Designing a minibinder against a Metabacillus DUF5063 protein

The target is a DUF5063 domain-containing protein from Metabacillus.

Target sequence: MKAGYLEKMYVKEAEAFLNKASEYCHLIENFSVFSESDKVINLLKTISSLYAAALTLPESNLAEEEITALDFALPDINLGDMANYWALFDPYTYEEPVACSLNDDLQDIYRDVKEGILLFQNYRKSEATWHWKFTFESHWGQHALQAMRVLHGAVGAER

Starting binder: ETAAQIERAFKRFATYSRRRRRRRNRFDDDDGSRDRDDFRSRASRYYFLRFLVVFLRWILRLLLR

Predicted complex (target, then binder):
């Protein structure tokens, strides 16, 4: 089989995602530096780019080594009044809306994405890629979509 | 090779399941605790089911290789 070619494609697309992941995590880690209007537009730009990059993540194999616990601080995020919103999780089933928090969305994306960065930096690139793709499909992708919807509504508003 | 990938996948599933429970338990409950209980229940069910579906889909792709 062409294991070497798959490994090369793997590294390139994982590095492309790493770049967008690093931009997102940097924005979240330095969140207090920006004005409210800069926060909204920069979050929307960065999350949309991150989401698009996640769609191109390749399928990856799991390494023999087990995942060690990764421990890092979650940045404080406070978007004030705009943070709280209502959402439907399954668009094909009638149900009462669920109260959600943009602050929680941003932290959940950060946690999943940062874990992959730490794996990548520890020379576990195939595991980082698997982790990003798996958590994108099962967890942070939904948070990203919900966050972008709220941020889109806020782009033209001064509040 | 497929068998090894399946064994590794179940280990990762167990690891992620423990982490999801810990994330939920670390939730500070001072703000909106009443609304949080209802929201966490429905949101938690959604993400758990999504987690299972995504994991099983990945296992199926391994089996079809």
């Amino acid at each position: 089989m062409k294991a070497g070619y798959l490994e090369k494609m793997y590294v390139k697309e994982a590095e492309a995602f790493l770049n967008k992941a690093s931009e997102y995590c940097h924005l979240i880690e330095n969140f207090s530096v920006f004005s409210e209007s800069d926060k909204v537009i920069n979050l929307l730009k960065t999350i949309s780019s991150l989401y698009a990059a996640a769609l191109t993540l390749p399928e990856s194999n799991l390494a023999e080594e087990e995942i060690t616990a990764l421990d890092f601080a979650l940045p404080d995020i406070n978007l004030g009044d705009m943070a709280n919103y209502w959402a439907l999780f399954d668009p094909y089933t009638y149900e009462e809306p669920v109260a959600c928090s943009l602050n929680d969305d941003l932290q959940d994306i950060y946690r999943d994405v940062k874990e992959g960065i730490l794996l990548f930096q520890n020379y576990r690139k195939s595991e980082a890629t698997w982790h990003w793709k798996f958590t994108f499909e099962s967890h942070w992708g939904q948070h990203a979509l919900q966050a972008m919807r709220v941020l889109h509504g806020a782009v033209g508003a001064e509040r | 090779e497929t068998a090894a990938q399946i064994e590794r996948a179940f280990k990762r599933f167990a690891t992620y399941s423990r982490r999801r429970r810990r994330r939920r338990n670390r939730f500070d409950d001072d703000d909106g605790s009443r609304d949080r209980d209802d929201f966490r229940s429905r949101a938690s069910r959604y993400y758990f089911l999504r987690f299972l579906v995504v994991f099983l889909r990945w296992i199926l792709r391994l089996l079809l290789r």

None of these binders has been made or tested, so every structure and every effect on binding is a prediction.

Is Tyr47→Asp, in the binder's second helix, predicted to be a gain-of-affinity substitution? No, it reduces affinity sharply. The tyrosine rests against the target's Phe89, His139, Gln142 and His143 and hydrogen-bonds to His143. Aspartate keeps that bond but gives up the packing and brings a negative charge near the target's Asp108. Both effects plausibly hurt, and the starting design remains the current lead.

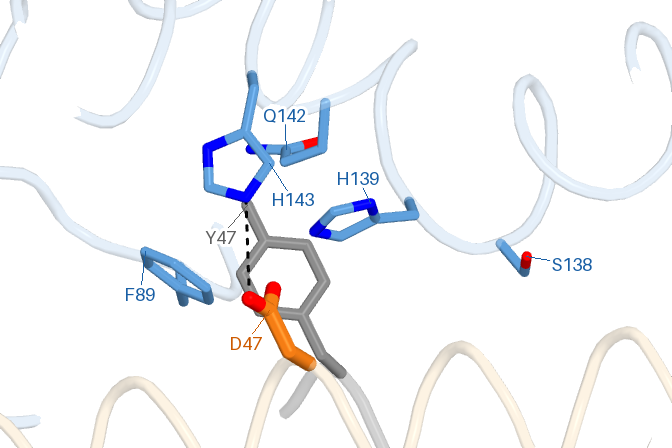
Tyr47→Asp near the target's Phe89, His139, Gln142 and His143, with the old side chain gray, the new one orange and target residues blue. Here and below, any dashes link polar atoms that lie close in one sampled model; only those that persist from model to model count as bonds in the text.

Do Arg42→Val, in the second helix, and Arg65→His, at the binder's tail, do anything to predicted binding? Yes, they weaken it. Arg42 hydrogen-bonds to the backbone of the target's Pro97, whereas valine can only lean on nearby Val98. Arg65 just grazes the target's Asn61, and histidine finds no lasting partner. The lost hydrogen bond is a possible cause, though the two changes cannot be separated.

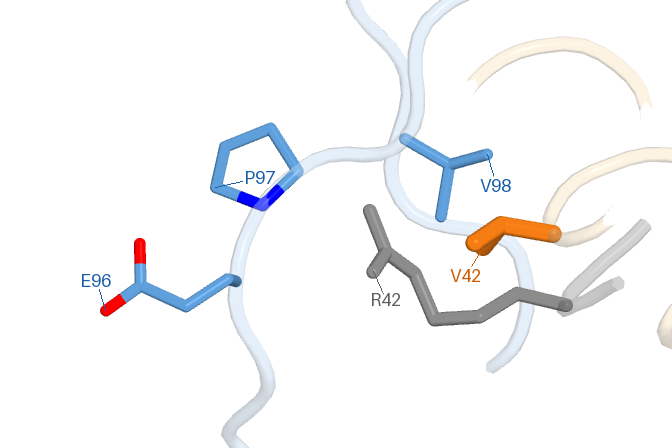
Arg42→Val beside the target's Glu96, Pro97 and Val98.

Do Lys11→Arg and Arg20→Leu, both in the first helix, make the binder stickier in the prediction? Yes, stickier. Position 11 trades packing and a salt bridge with the target's Glu66 for a hydrogen bond to the backbone of Glu64, staying positive beside an acidic loop. Position 20 lets go of the target's His139 and makes no stable contact. These contacts do not obviously explain the gain, but both changes are carried forward in the new lead.

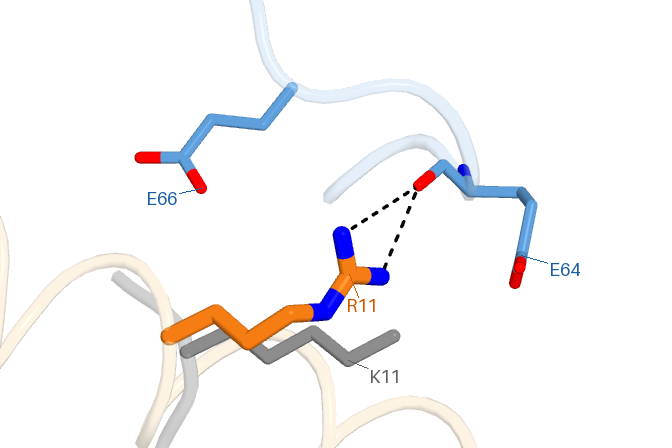
Lys11→Arg with the target's Glu64 and Glu66.

Do Tyr16→Lys in the first helix and Tyr46→Asn in the second bring a predicted gain in affinity? No, affinity falls steeply. Tyr16 lies across the target's Trp130, His131, Phe134 and Thr135, with a hydrogen bond to His131. Lysine leaves that patch for a salt bridge with Asp112 and contact with His139. Asn46 still touches the target's Phe89 but loses the tyrosine's packing and hydrogen bond with Gln142. The new salt bridge apparently cannot make up for what the rings provide.

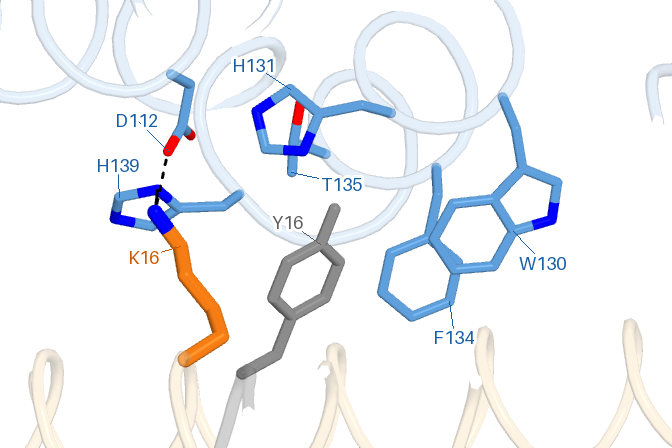
Tyr16→Lys among the target's Asp112, Trp130, His131, Phe134, Thr135 and His139.

Does Tyr47→Asp do anything to modelled binding now that the lead carries Arg11 and Leu20? Yes, it weakens it greatly. Aspartate hydrogen-bonds to the target's His139 and His143, but loses the ring's packing on Phe89 and Gln142 and again sits near Asp108. The binder's Tyr16 also moves from the target's His131 toward Asp112 and His139, so the disturbance seems to reach both helices.

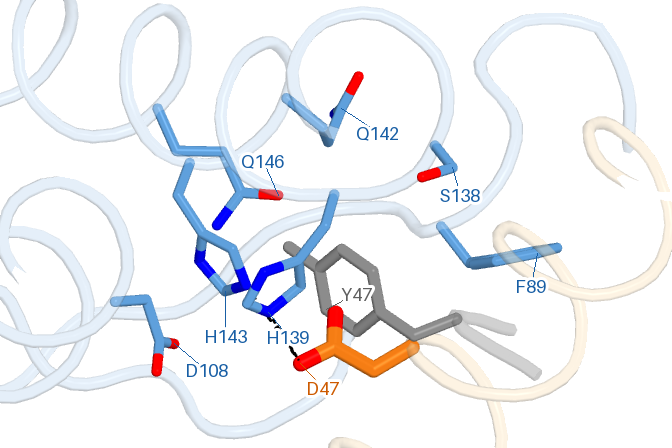
Tyr47→Asp with the target's Phe89, Asp108, His139, Gln142 and His143.

Is Phe51→Asp, in the middle of the second helix, expected to make the binder stickier? No, far less sticky. Phe51 packs against the target's Phe134, and with aspartate there the binder has no reliable placement, so new contacts cannot be read. Pressing a carboxylate against a nonpolar ring would strip it of water with little in return, a likely reason for the loss.

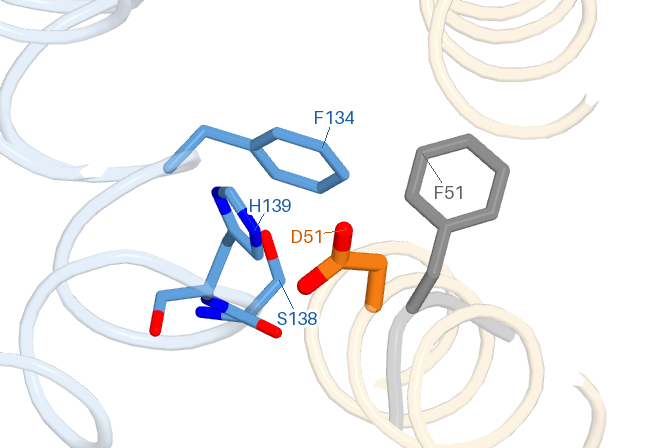
Phe51→Asp, laid onto the current lead's pose, near the target's Phe134, Ser138 and His139.

Do Arg11→Ala and Val54→Ile amount to a predicted gain in affinity? No, they reduce it. Alanine cannot make Arg11's hydrogen bond to the backbone of the target's Glu64. In the second helix, Ile54 touches the same target residues as valine: Phe134, Glu137 and Ser138. The visible loss is at position 11, although crowding by the larger isoleucine could also contribute.

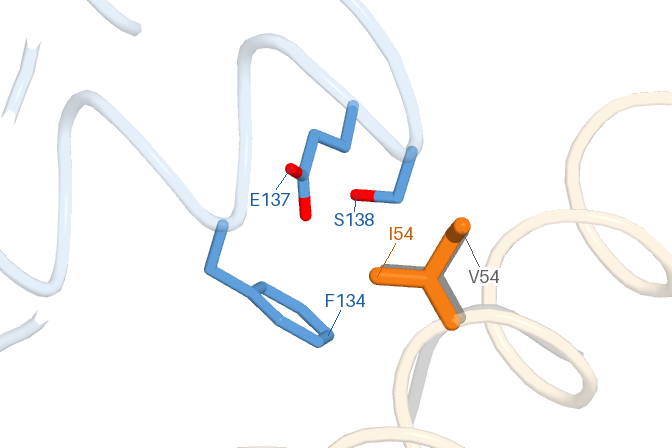
Val54→Ile against the target's Phe134, Glu137 and Ser138.

Do the neighbouring changes Arg50→Gln and Phe51→Glu do anything to computed binding? Yes, they weaken it severely, leaving no trustworthy pose. In the current lead, Arg50 hydrogen-bonds to the backbone of the target's Glu137 and packs on Ser138, while Phe51 meets Phe134. Since aspartate at 51 is very damaging alone, glutamate there is the natural suspect, but the share due to Gln50 is unknown.

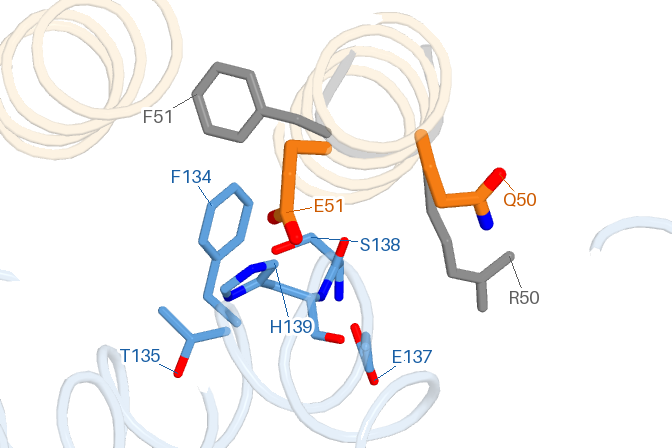
Arg50→Gln and Phe51→Glu, laid onto the current lead's pose, near the target's Phe134, Glu137, Ser138 and His139.

Do Arg8→Lys and Tyr47→Leu make the modelled binder stickier? No, much less sticky, and its position on the target becomes uncertain. Arg8, in the first helix, runs along the target's Leu62, Ala63 and Glu64 and hydrogen-bonds to the Leu62 backbone. Lysine keeps the charge with fewer ways to donate hydrogen bonds, while Leu47 lacks tyrosine's flat ring and hydroxyl. Either could matter, and keeping charge at one site and greasiness at the other appears insufficient.

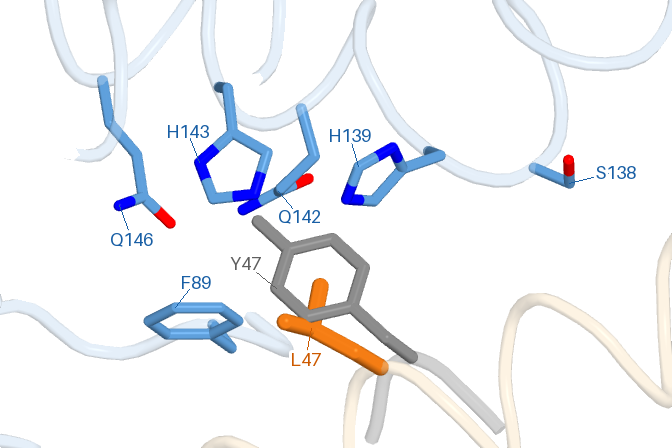
Tyr47→Leu near the target's Phe89, His139, Gln142 and His143.

Are Arg8→Phe and Tyr47→Glu predicted to raise affinity? No, they lower it substantially. Phe8 packs along the same target loop but cannot hydrogen-bond to Leu62. Glu47 bonds to the target's His139 and His143, yet loses Phe89 and Gln142 and approaches the like-charged Asp108. The binder shifts, and its Tyr16 slips off the target's His131 and Phe134. This resembles the behaviour of Asp47, though Phe8 may add to the damage.

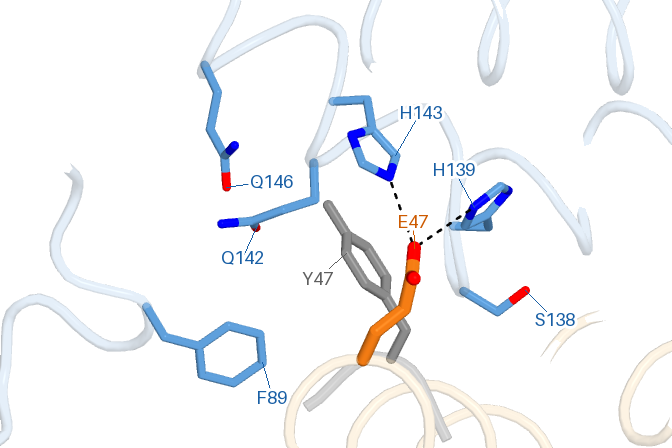
Tyr47→Glu with the target's Phe89, His139, Gln142 and His143.

Do Tyr16→Lys and Tyr47→Asp together do anything to predicted binding? Not really, the pair is about neutral, and the lead stays as it is. This time Lys16 remains on the tyrosine's patch, hydrogen-bonding to the target's His131 and packing on Phe134 and Thr135. Asp47 bonds to the target's His139 and His143 but is still near Asp108. The contacts do not explain why this pair escapes the large penalty of Asp47 alone, a reminder that effects need not add up.

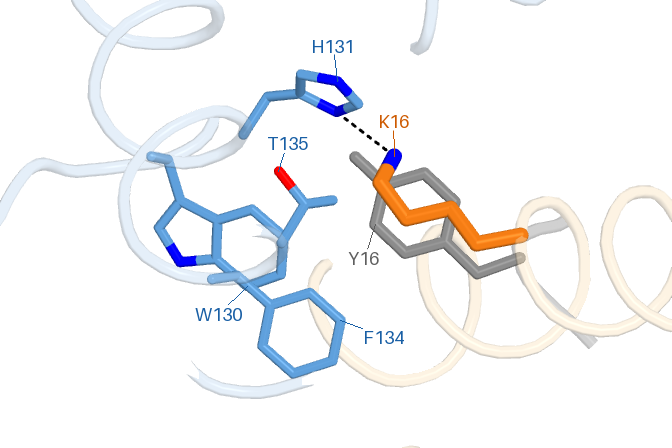
Tyr16→Lys against the target's Trp130, His131, Phe134 and Thr135.

Does Ala9→Val, in the first helix, make the binder stickier in the model? No, less sticky. Alanine only brushes the target's Leu62. Valine reaches Trp130, and the binder's Trp58 picks up the target's Lys133, Phe134 and Glu137, so the contacts alone do not account for the decline. Valine's branched side chain suits a helix less well than alanine's, which may play a part.

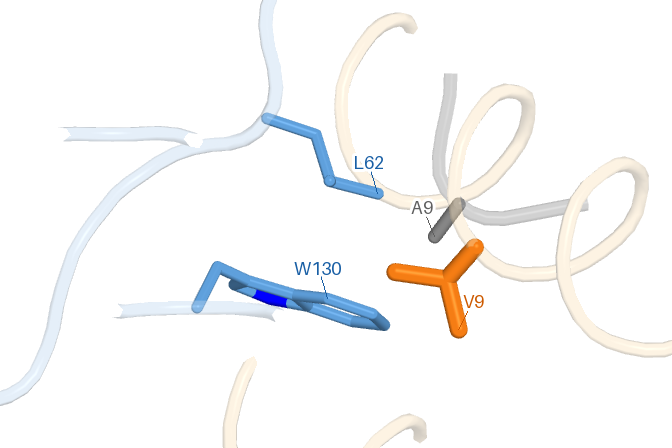
Ala9→Val near the target's Leu62 and Trp130.

Is the combination of Arg8→Glu and Phe51→Tyr a predicted gain in affinity? No, it reduces affinity. Glu8 gives up the hydrogen bond to the target's Leu62 backbone for one to Ile67 and packs against Glu66, placing an acid beside an acidic loop. The binder's Arg12 also loses its salt bridge to the target's Glu127. Tyr51 keeps the target's Phe134 and adds Ser138. The charge reversal looks the likelier cause, but neither change is tried alone.

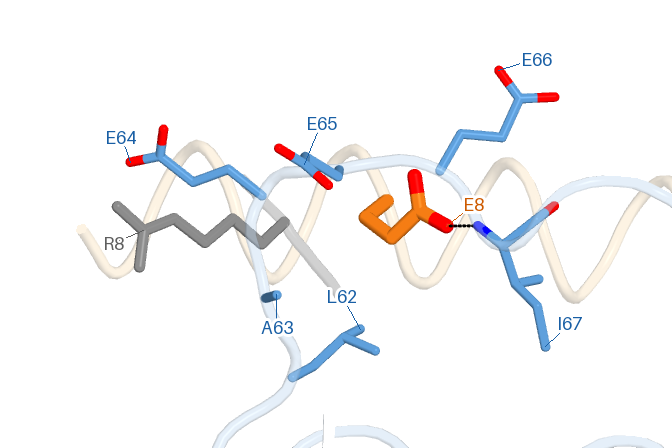
Arg8→Glu along the target's loop from Leu62 to Ile67.

Does Phe51→Leu do anything to computed binding? Yes, it strengthens it. Leucine keeps the contact with the target's Phe134 and also packs on Ser138. Elsewhere, the binder's Tyr16 gains the target's Ile67, and its Arg23 hydrogen-bonds to the Asp104 backbone. Tyr51 touches Ser138 too, so that contact may not be the whole explanation; a smaller nonpolar side chain perhaps lets the helices settle better. Leu51 joins Arg11 and Leu20 in the current lead.

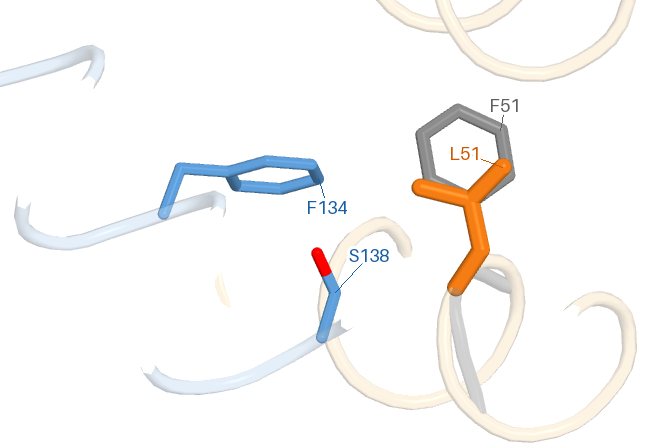
Phe51→Leu against the target's Phe134 and Ser138.

Are Arg19→Gln, in the first helix, and Arg50→His expected to make the binder stickier? No, about equally sticky, so neither is kept. Gln19 loses a salt bridge to the target's Glu115 but also removes a positive charge from beside Arg111, and the binder's Arg12 takes over Glu115. His50 preserves the hydrogen bond to the target's Glu137 backbone and the packing on Ser138. Losses and gains seem to balance.

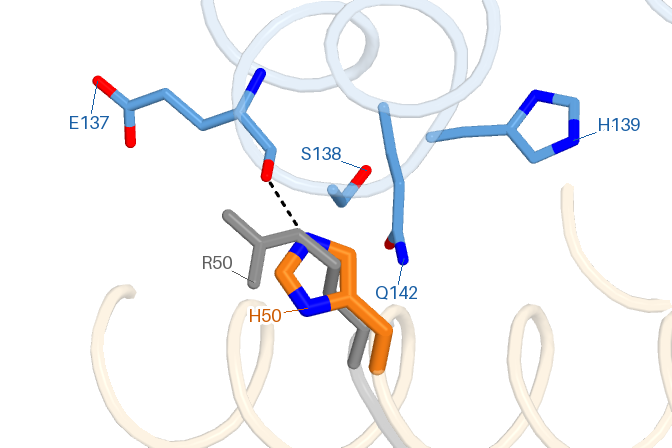
Arg50→His with the target's Glu137, Ser138, His139 and Gln142.

Is Tyr47→Asp predicted to be a gain-of-affinity substitution with Leu51 in place? No, it reduces affinity, though by less than it does alone in the earlier leads. Aspartate retains the hydrogen bond to the target's His143, sheds the ring's packing and lies near Asp108. Far from the change, the binder's Gln5 and Arg8 lose contacts with the target's Leu62. The His143 bond by itself seems a poor replacement for tyrosine.

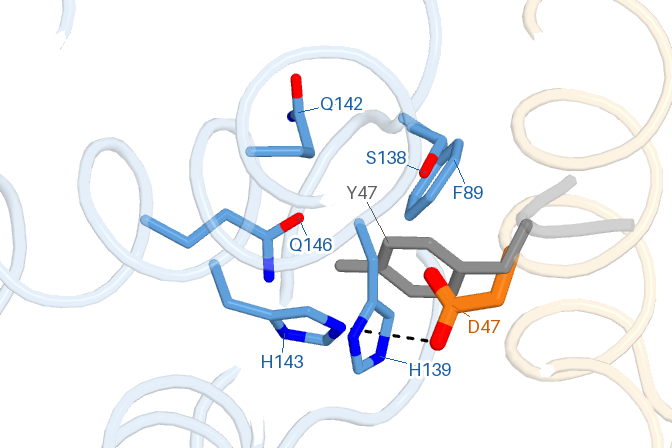
Tyr47→Asp beside the target's Phe89, His139, Gln142 and His143.

Do Arg12→His and Arg40→Ala do anything to modelled binding? Yes, they weaken it. From the first helix, Arg12 packs on the target's Leu62, Ile67 and Trp130, hydrogen-bonds to the Glu65 backbone and forms a salt bridge with Glu127. The shorter, mostly neutral histidine only packs on Leu62 and Glu66, and the binder's Gln5 and Arg8 lose their bonds to the Leu62 backbone. Position 40 has no steady contact either way, which points toward position 12 without proving it.

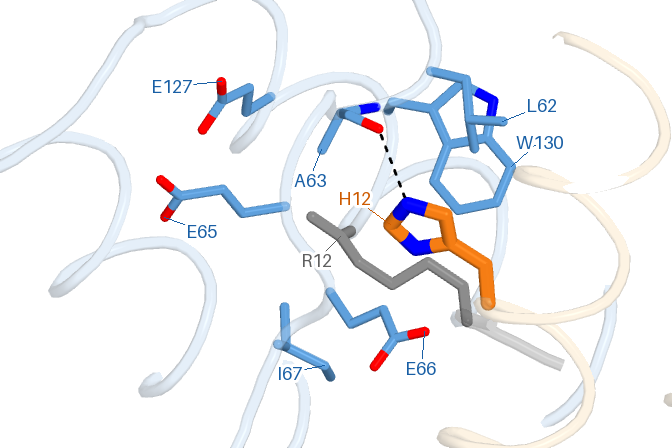
Arg12→His among the target's Leu62, Glu65, Glu66, Ile67, Glu127 and Trp130.

Do Arg19→Tyr and Tyr47→Glu make the binder stickier in the prediction? No, far less sticky. Tyr19 packs on the target's Arg111 but forfeits the Glu115 salt bridge. Glu47 again bonds to the target's His139 and His143 while losing Phe89 and Gln142 and nearing Asp108, and the binder's Tyr16 leaves Ile67 and Trp130. Because the Gln19 candidate tolerates losing that salt bridge, Glu47 is the more probable cause.

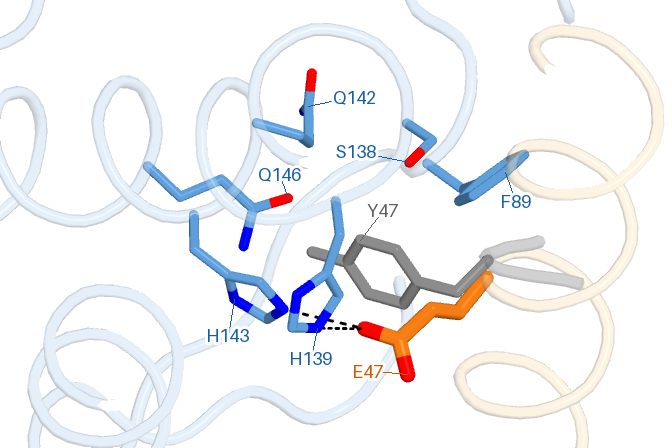
Tyr47→Glu near the target's Phe89, His139, Gln142 and His143.

The best design overall carries Lys11→Arg, Arg20→Leu and Phe51→Leu. It is predicted to bind better than the starting design, and its interface is modelled with confidence.

Final binder: ETAAQIERAFRRFATYSRRLRRRRNRFDDDDGSRDRDDFRSRASRYYFLRLLVVFLRWILRLLLR

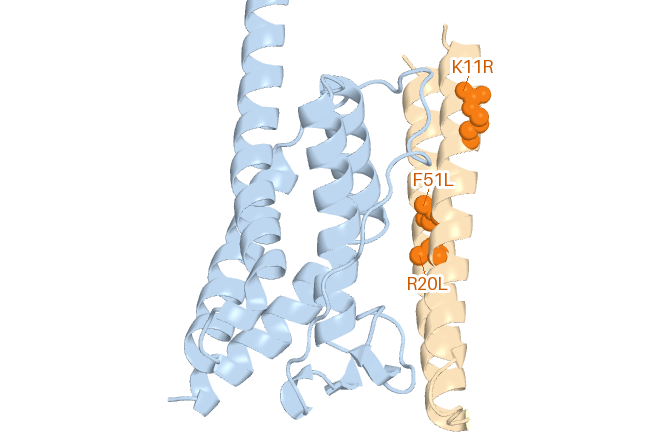
The final complex, with the target pale blue, the binder pale orange and the side chains that differ from the start as orange spheres.

The predictions favor a binder that covers the target's Phe134 with nonpolar side chains, with leucine at binder position 51 supported by Val54 and Phe55. They also favor tyrosine at 47, facing the target's Phe89, His139, Gln142 and His143. Tyr46 beside it and Tyr16 on the target's Trp130 and His131 look worth keeping, although neither is changed alone.

Around that core, the predictions favor long, positive hydrogen-bond donors. Arginines at binder positions 8, 11 and 12 engage the target's loop from Leu62 to Ile67, with Arg11 pairing with Glu66 in the final model and Arg12 reaching Glu127. The binder's Arg42 holds the target's Pro97 backbone. Binder positions 19 and 50 appear more forgiving, accepting glutamine and histidine together.

The main things to avoid are acids at binder positions 51 and 47, the neutral Lys16 and Asp47 pair being an unexplained exception. The predictions also discourage valine at 9 and, less conclusively, shortening the arginines that face the target's acidic loop.